Client: My target is a DNA alkylation repair protein from Anaerococcus: MFEIEEIENIFKNNANPPRAEKMAAYMRNKFDFYGIPAGKRSELTKPFLKEAKKEGAINWQLLTDLFSHNYREINYLGLDLLKTQSKLLSLSDFERLVGLASLRPWWDTIDNIDTIIGSLGLTNKDFEKKITTLARSENFWLRRIAIGHQRKYKEKTNTDILAKIIKINLSVTCKDKDEEFFIAKAIGWALREYSKTNPDWVRNFLTVENNRLPRLSTREASKYL

The starting minibinder is: VDEELFEYLAENYGKFFNILGAALDSGEFDREEWADYLSDSEEVFGLSAEEFIEVAREYRRRQ

Co-folded model of the target and the binder:
Amino acid sequence: MFEIEEIENIFKNNANPPRAEKMAAYMRNKFDFYGIPAGKRSELTKPFLKEAKKEGAINWQLLTDLFSHNYREINYLGLDLLKTQSKLLSLSDFERLVGLASLRPWWDTIDNIDTIIGSLGLTNKDFEKKITTLARSENFWLRRIAIGHQRKYKEKTNTDILAKIIKINLSVTCKDKDEEFFIAKAIGWALREYSKTNPDWVRNFLTVENNRLPRLSTREASKYL
Amino acid sequence: VDEELFEYLAENYGKFFNILGAALDSGEFDREEWADYLSDSEEVFGLSAEEFIEVAREYRRRQ
């Protein structure tokens, strides 16, 4: 397994301050960036991920260190490592995954880890209770994970769970404009994605919930209808 | 772009839209340099690439 200091040196040597400023502004200056675009980051980290794929166990401390790092590209390496080793995950890892998601949450990490968590739900009956509990979290990023966890399910989507989780979040008074925006977008995206599989179900849901759905959610959900 | 969405974007992403708007104003806008942001605009903000560019222009006009 690689050491973070080795990656830090590689990223420092490939830093681009003007690009870092643009990348940080796009994330509302919530994070520091080296300024390394995704393609170059993938090239630089490929040898490390190749070695990680051969490992038989997840190093949760390394993932925690990557996800909590001050530079956002290191957080993205944490996501890449988790994806590379995702076949080693089981339902017993649910709370550890939620912990990683909570370290420095923003849409760029949340919208990748949500479907990783969702992959645990395809064959596990106990998953439904855990994801429903997550849908009620005080942390709206965790509620967004719950809303989006089925985005890759297609025909395997559990529409009762999809509707339940969305309705839970329609009943919440949002604390601020960020929560309002990101939850409304998450609902719209989940419905838009499922409309590619079952447009009639989504049309009916939009009709039934018309008065409660945010306009942004309805706009997004309707894109392919 | 609806006014409520614009106000949210201006309040929270003004620095970014100023950078994009400045590139557009100067004639130094390179669509390939901005491609990742334009391709993400629908998933992140619910905006087409053209709407995203127009947000940057409108932000600059209101400054």
């Amino acid at each position: 397994m690689f050491e973070i200091e080795e990656i830090e040196n590689i990223f420092k040597n490939n830093a681009n301050p003007p690009r870092a400023e643009k990348m940080a502004a796009y994330m509302r200056n919530k994070f520091d960036f080296y300024g390394i675009p995704a393609g170059k980051r993938s090239e630089l980290t490929k040898p490390f991920l190749k070695e990680a794929k051969k490992e038989g166990a997840i190093n949760w401390q390394l993932l925690t260190d990557l996800f909590s790092h001050n530079y956002r590209e290191i957080n993205y390496l944490g996501l890449d490592l988790l994806k590379t080793q995702s076949k080693l995950l089981s339902l017993s890892d649910f709370e550890r995954l939620v912990g990683l998601a909570s370290l420095r949450p923003w849409w760029d990490t949340i919208d990748n880890i949500d479907t990783i968590i969702g992959s645990l739900g395809l064959t596990n009956k106990d998953f439904e209770k855990k994801i429903t509990t997550l849908a009620r979290s005080e942390n709206f990023w965790l509620r967004r994970i719950a809303i989006g966890h089925q985005r890759k399910y297609k025909e395997k989507t559990n529409t009762d769970i999809l509707a339940k989780i969305i309705k839970i979040n329609l009943s919440v008074t949002c604390k601020d404009k960020d929560e309002e925006f990101f939850i409304a977008k998450a609902i719209g995206w989940a419905l838009r994605e499922y409309s590619k599989t079952n447009p009639d179900w989504v049309r009916n849901f939009l009709t039934v919930e018309n008065n409660r759905l945010p306009r942004l959610s309805t706009r997004e959900a309707s894109k392919y209808l | 772009v609806d006014e409520e969405l614009f106000e949210y974007l201006a309040e929270n992403y003004g620095k970014f839209f100023n950078i994009l708007g400045a590139a557009l104003d100067s004639g130094e806008f390179d669509r390939e340099e901005w491609a990742d942001y334009l391709s993400d605009s629908e998933e992140v903000f619910g905006l087409s690439a053209e709407e995203f560019i127009e947000v940057a222009r409108e932000y600059r006009r209101r400054q």

Consultant: All the structures and binding effects I describe are computed predictions, with nothing measured.

Client: What does F45M do?

Consultant: It ranks worse than the starting design. The binder's Phe45, on helix 2, lies against the target's Tyr26 and Phe181. Methionine keeps only Tyr26, which suggests that a broad ring bridges these aromatics better than a flexible chain.

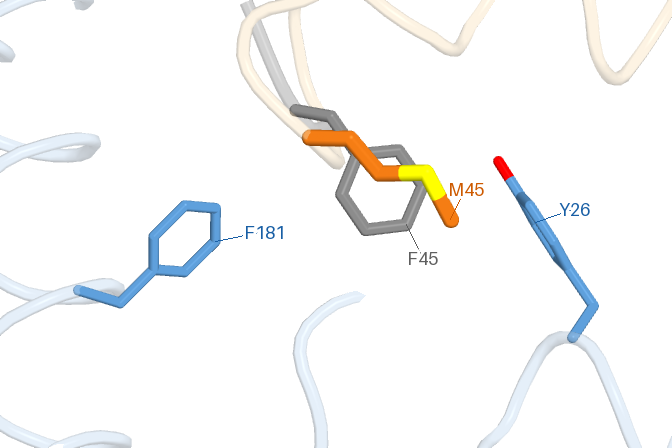
F45M beside the target's Tyr26 and Phe181, with the old side chain gray, the new one orange and target residues blue. In every panel, a dashed line is a polar contact in that particular model; the discussion ignores those that don't recur across predictions.

Client: And E4F/E42L?

Consultant: This mutant is predicted to diminish binding. Phe4 removes a like-charge pairing with the target's Glu180 but makes little contact. Leu42 still meets the target's Lys223, without glutamate's salt bridge. That loss may be the cost, though the mutations aren't separated.

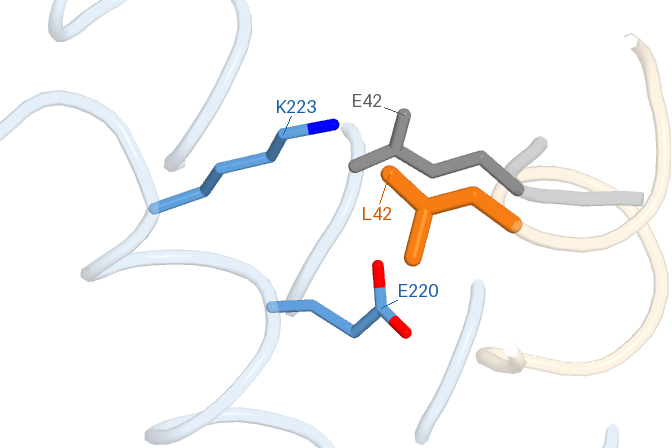
E42L with the target's Glu220 and Lys223.

Client: What about N12Y?

Consultant: It ranks about level, so the parent stays. Asn12, on helix 1, hydrogen-bonds to the target's Arg28. Tyrosine gives up that bond but rests against both Arg28 and the target's Lys177, perhaps an even trade.

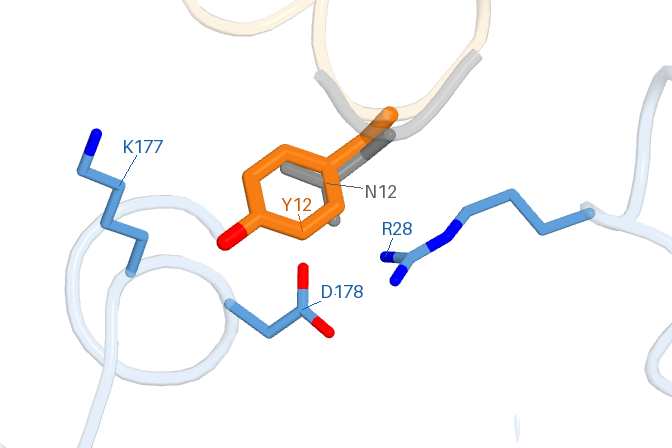
N12Y with the target's Arg28, Lys177 and Asp178.

Client: And N12W, at the same position?

Consultant: That ranks worse. Tryptophan also touches the target's Arg28 without the hydrogen bond, but it misses Lys177, so it seems to lack tyrosine's compensation.

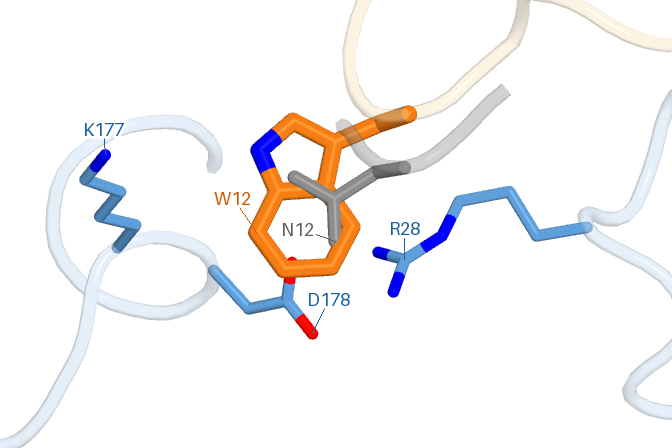
N12W with the target's Arg28, Lys177 and Asp178.

Client: How does F6Y/D36E/E43R fare?

Consultant: It is predicted to boost binding and becomes the parent. On helix 2, Arg43 keeps glutamate's contact with the target's Trp189 and adds a salt bridge to its Asp111, although backbone hydrogen bonds to its Lys185 disappear. The binder's Tyr6 makes no lasting contact, and Glu36 only grazes the target's Ala38. The new charge pair is the likeliest cause, but it isn't isolated.

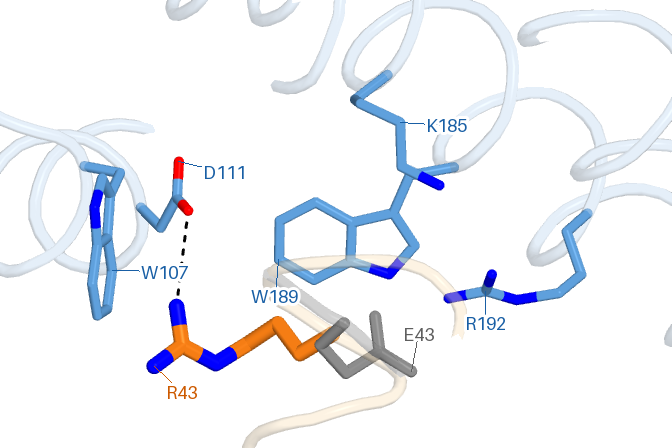
E43R with the target's Trp107, Asp111, Lys185, Trp189 and Arg192.

Client: What happens with D2N/E33K?

Consultant: The mutant ranks worse than the new parent. The binder's Glu33 forms a salt bridge with the target's Lys22, which lysine cannot keep. Position 2 brushes the target's Arg219 as either residue, so I suspect the charge reversal.

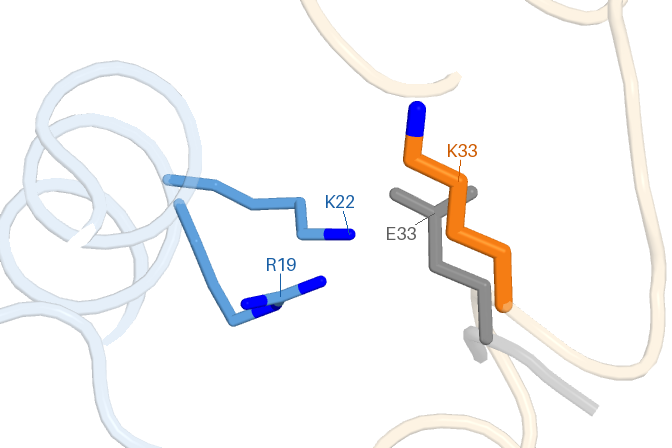
E33K with the target's Arg19 and Lys22.

Client: And I19L/E36Y?

Consultant: It ranks better, and both mutations carry forward. Leu19, on helix 1, skims the target's Lys22 and Ala25 as isoleucine does, and now Glu21 too. Position 36 trades a faint touch on the target's Ala38 for one on Tyr26. Such light contacts don't explain the gain.

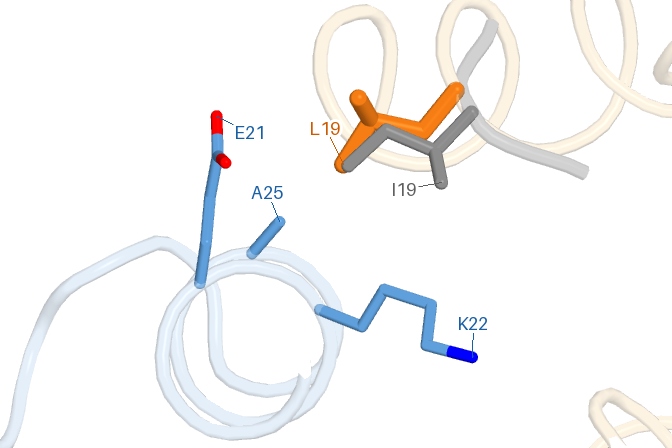
I19L with the target's Glu21, Lys22 and Ala25.

Client: What about Y13E/F16W/L19S?

Consultant: It ranks far worse, and no reliable bound arrangement emerges. In the parent, Tyr13 lies against the target's Arg28 and Trp107, and Phe16 against its Ala25 and Tyr26. Removing one ring, enlarging another and making position 19 polar may spoil this face of helix 1, but I can't apportion the damage.

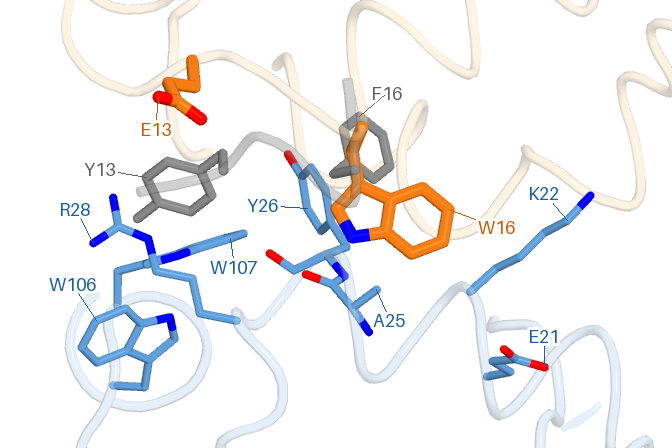
F16W and Y13E with target residues including Ala25, Tyr26, Arg28 and Trp107.

Client: What does K15E do?

Consultant: Predicted binding is essentially unchanged, and the parent stands. Like lysine, Glu15 touches the target's Ala25. It gains a hydrogen bond to the target's Asn29 but sits near the like-charged Glu21, and those effects may cancel.

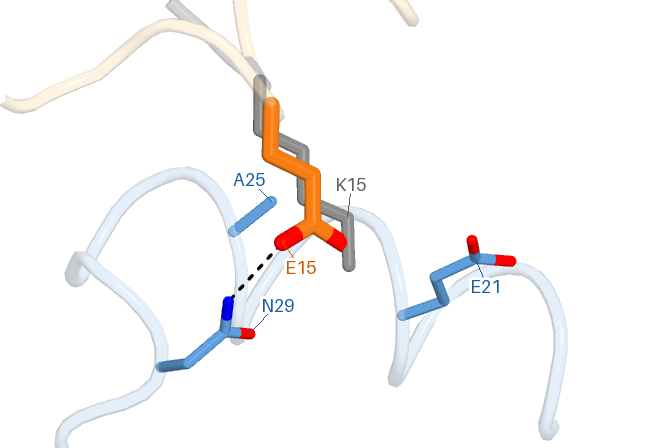
K15E with the target's Glu21, Ala25 and Asn29.

Client: And L5Y/F52S?

Consultant: This pair is predicted to diminish binding sharply. Tyr5 meets the target's Phe181 as leucine does, but the binder's Tyr8 and Tyr13 lose the target's Lys177 and Trp107, respectively. Phe52, on helix 3, only grazes the target's Tyr26, and serine loses even that. Crowding at position 5 or a weakened binder core could be responsible.

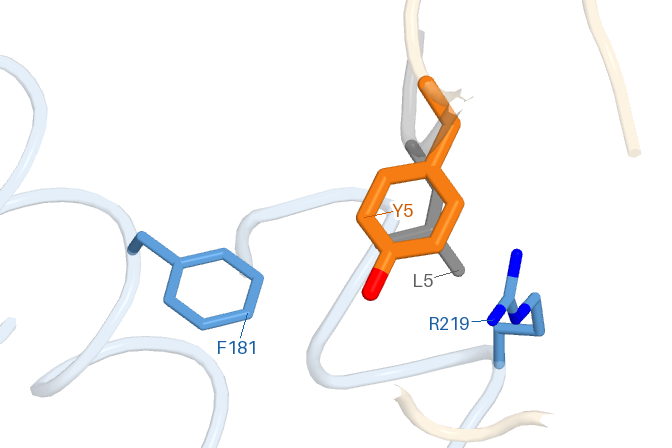
L5Y with the target's Phe181 and Arg219.

Client: How about K15L/L19R/R43K?

Consultant: It ranks far worse. Leu15 loses the target's Ala25, and Arg19 presses against the target's Lys22, bringing positive charges together. Lys43 keeps the target's Trp189 but not the Asp111 salt bridge. Positive charge alone may not suffice there without arginine's reach, though any of these mutations could contribute.

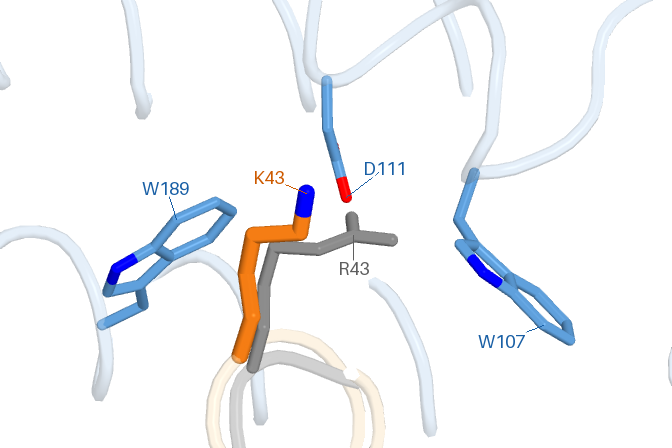
R43K with the target's Trp107, Asp111 and Trp189.

Client: What comes of K15H/N18D/F52Q?

Consultant: Predicted binding falls steeply. His15 gains hydrogen bonds to the target's Glu21 and Asn29, while Asp18 and Gln52 make no lasting contact. Meanwhile, the binder's Tyr13 loses the target's Trp107, and its Phe45 loses Phe181. Both polar replacements of Phe52 accompany large drops, hinting that it supports the binder's fold.

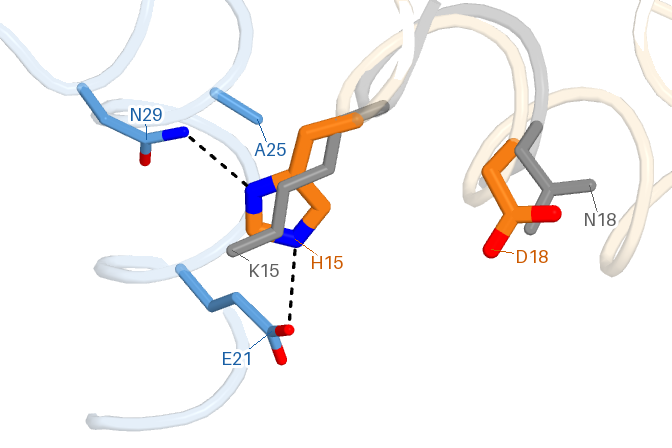
K15H and N18D with the target's Glu21, Ala25 and Asn29.

Client: And W34Y/Y37F/V44K?

Consultant: That ranks far worse than the parent. Tyr34 keeps the target's Lys22, and Phe37 extends from the target's Tyr26 to Lys22 and Met23. Lys44, like valine, touches the target's Trp107, and it forms a salt bridge with Asp111, but close to the positive Arg144. The binder's Leu5 also loses the target's Phe181. A long, charged side chain may fit poorly at 44, though it isn't tested alone.

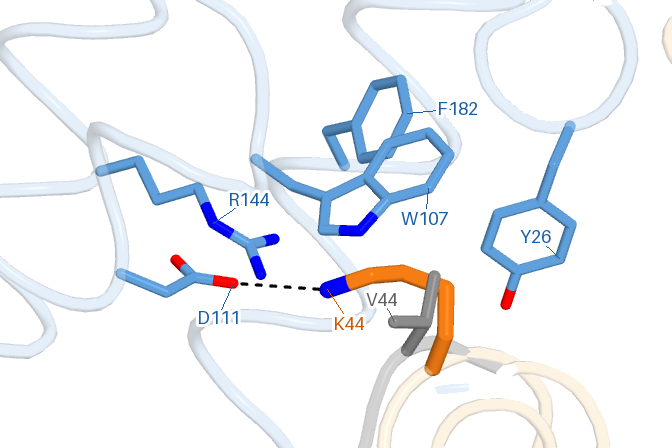
V44K with the target's Tyr26, Trp107, Asp111, Arg144 and Phe182.

Client: What about L5Q/F16S?

Consultant: It is predicted to diminish binding greatly, and the binder has no dependable placement. In the parent, Leu5 covers the target's Phe181, and Phe16 its Ala25 and Tyr26. Polar replacements probably deprive helix 1 of these hydrophobic anchors.

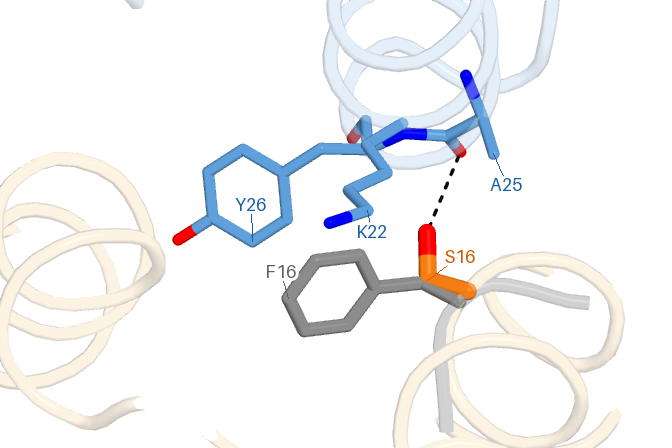
F16S with the target's Lys22, Ala25 and Tyr26.

Client: How does E4D/L19P do?

Consultant: This mutant ranks worse. The shorter Asp4 escapes the target's Glu180 and just reaches its Arg215. Pro19 loses leucine's light contacts, and the binder's Lys15 slips off the target's Ala25. Proline lacks the backbone NH that helices use, so it may distort helix 1.

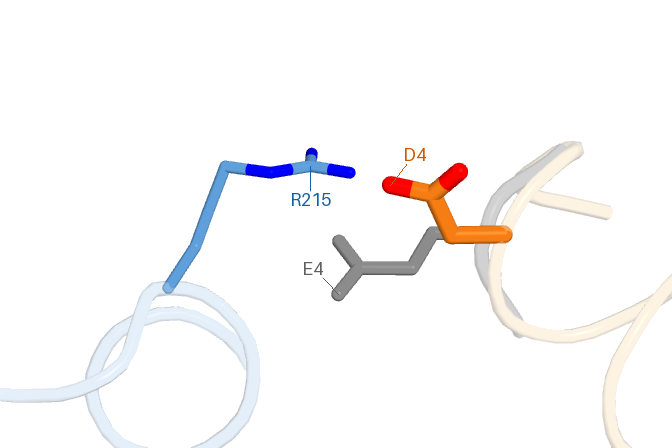
E4D with the target's Arg215.

Client: And F16H/E42F?

Consultant: It ranks far worse. His16 meets the target's Ala25 and Tyr26 just as phenylalanine does, and position 42 only brushes the target's Lys223 before and after. The contacts don't account for the drop, although histidine's polarity may suit that patch poorly.

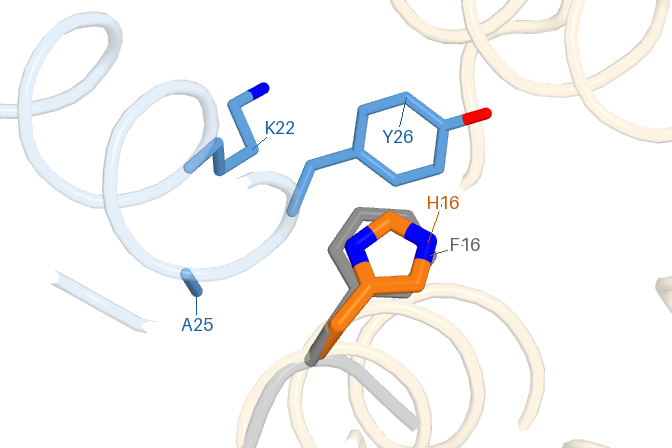
F16H with the target's Lys22, Ala25 and Tyr26.

Client: What does Y37I do?

Consultant: It is predicted to boost binding and is kept. The parent's Tyr37 rests on the target's Tyr26, whereas isoleucine engages both Tyr26 and Lys22. The binder's Asp2, Glu4 and Leu19 also settle against the target's Arg219, Leu216 and Glu21, respectively, while its Lys15 leaves Ala25. Phe37 also reaches Lys22 in a mutant that fares badly, so that contact is no guarantee. The smaller side chain may let the whole binder seat more closely.

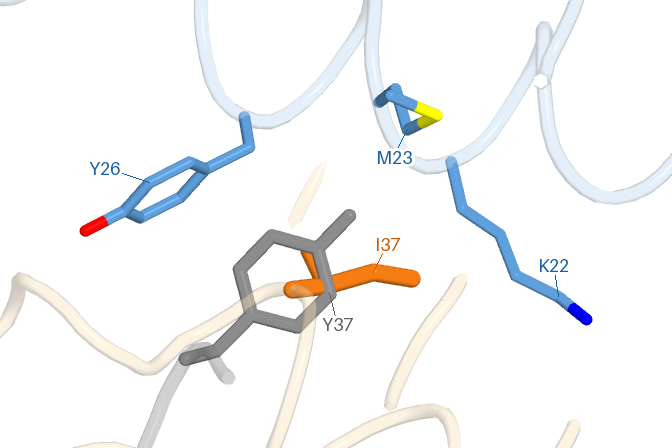
Y37I with the target's Lys22, Met23 and Tyr26.

Client: Which design is best overall?

Consultant: That mutant, which carries F6Y/I19L/D36Y/Y37I/E43R relative to the start. It ranks far better than the starting design, and its interface is confidently predicted: VDEELYEYLAENYGKFFNLLGAALDSGEFDREEWAYILSDSERVFGLSAEEFIEVAREYRRRQ

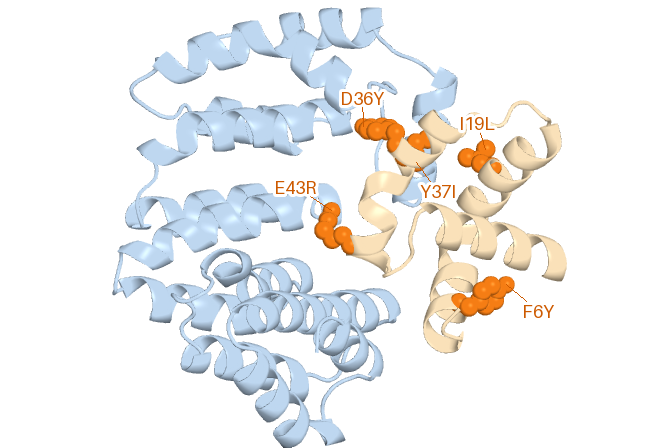
The whole final complex, with the target pale blue, the binder pale orange and side chains that differ from the start as orange spheres.

Client: So what does this target want from a binder?

Consultant: The predictions favor hydrophobic cover for its exposed aromatics. The binder's Phe45 spans the target's Tyr26, Trp107 and Phe181, supported by Leu5 and Tyr8 on Phe181, Val44 on Trp107, and Phe16 and a compact Ile37 on Tyr26. The binder's Tyr13 and Asn12 meet the target's Arg28, with tyrosine tolerated at 12.

Around that center, they favor matched charges: Arg43 for the target's Asp111, and acids at binder positions 2, 33 and 42 for its Arg219, Lys22 and Lys223, respectively. In the final model, the binder's Asp40 also hydrogen-bonds to the target's Tyr26 and Trp107, and its Tyr36 lies against Pro37.

They disfavor Met45 and Trp12, each tested alone. From combined mutations, and so less certainly, they argue against replacing Leu5 or Phe16, making Phe52 polar, putting proline at 19, or placing lysine at 33, 43 or 44.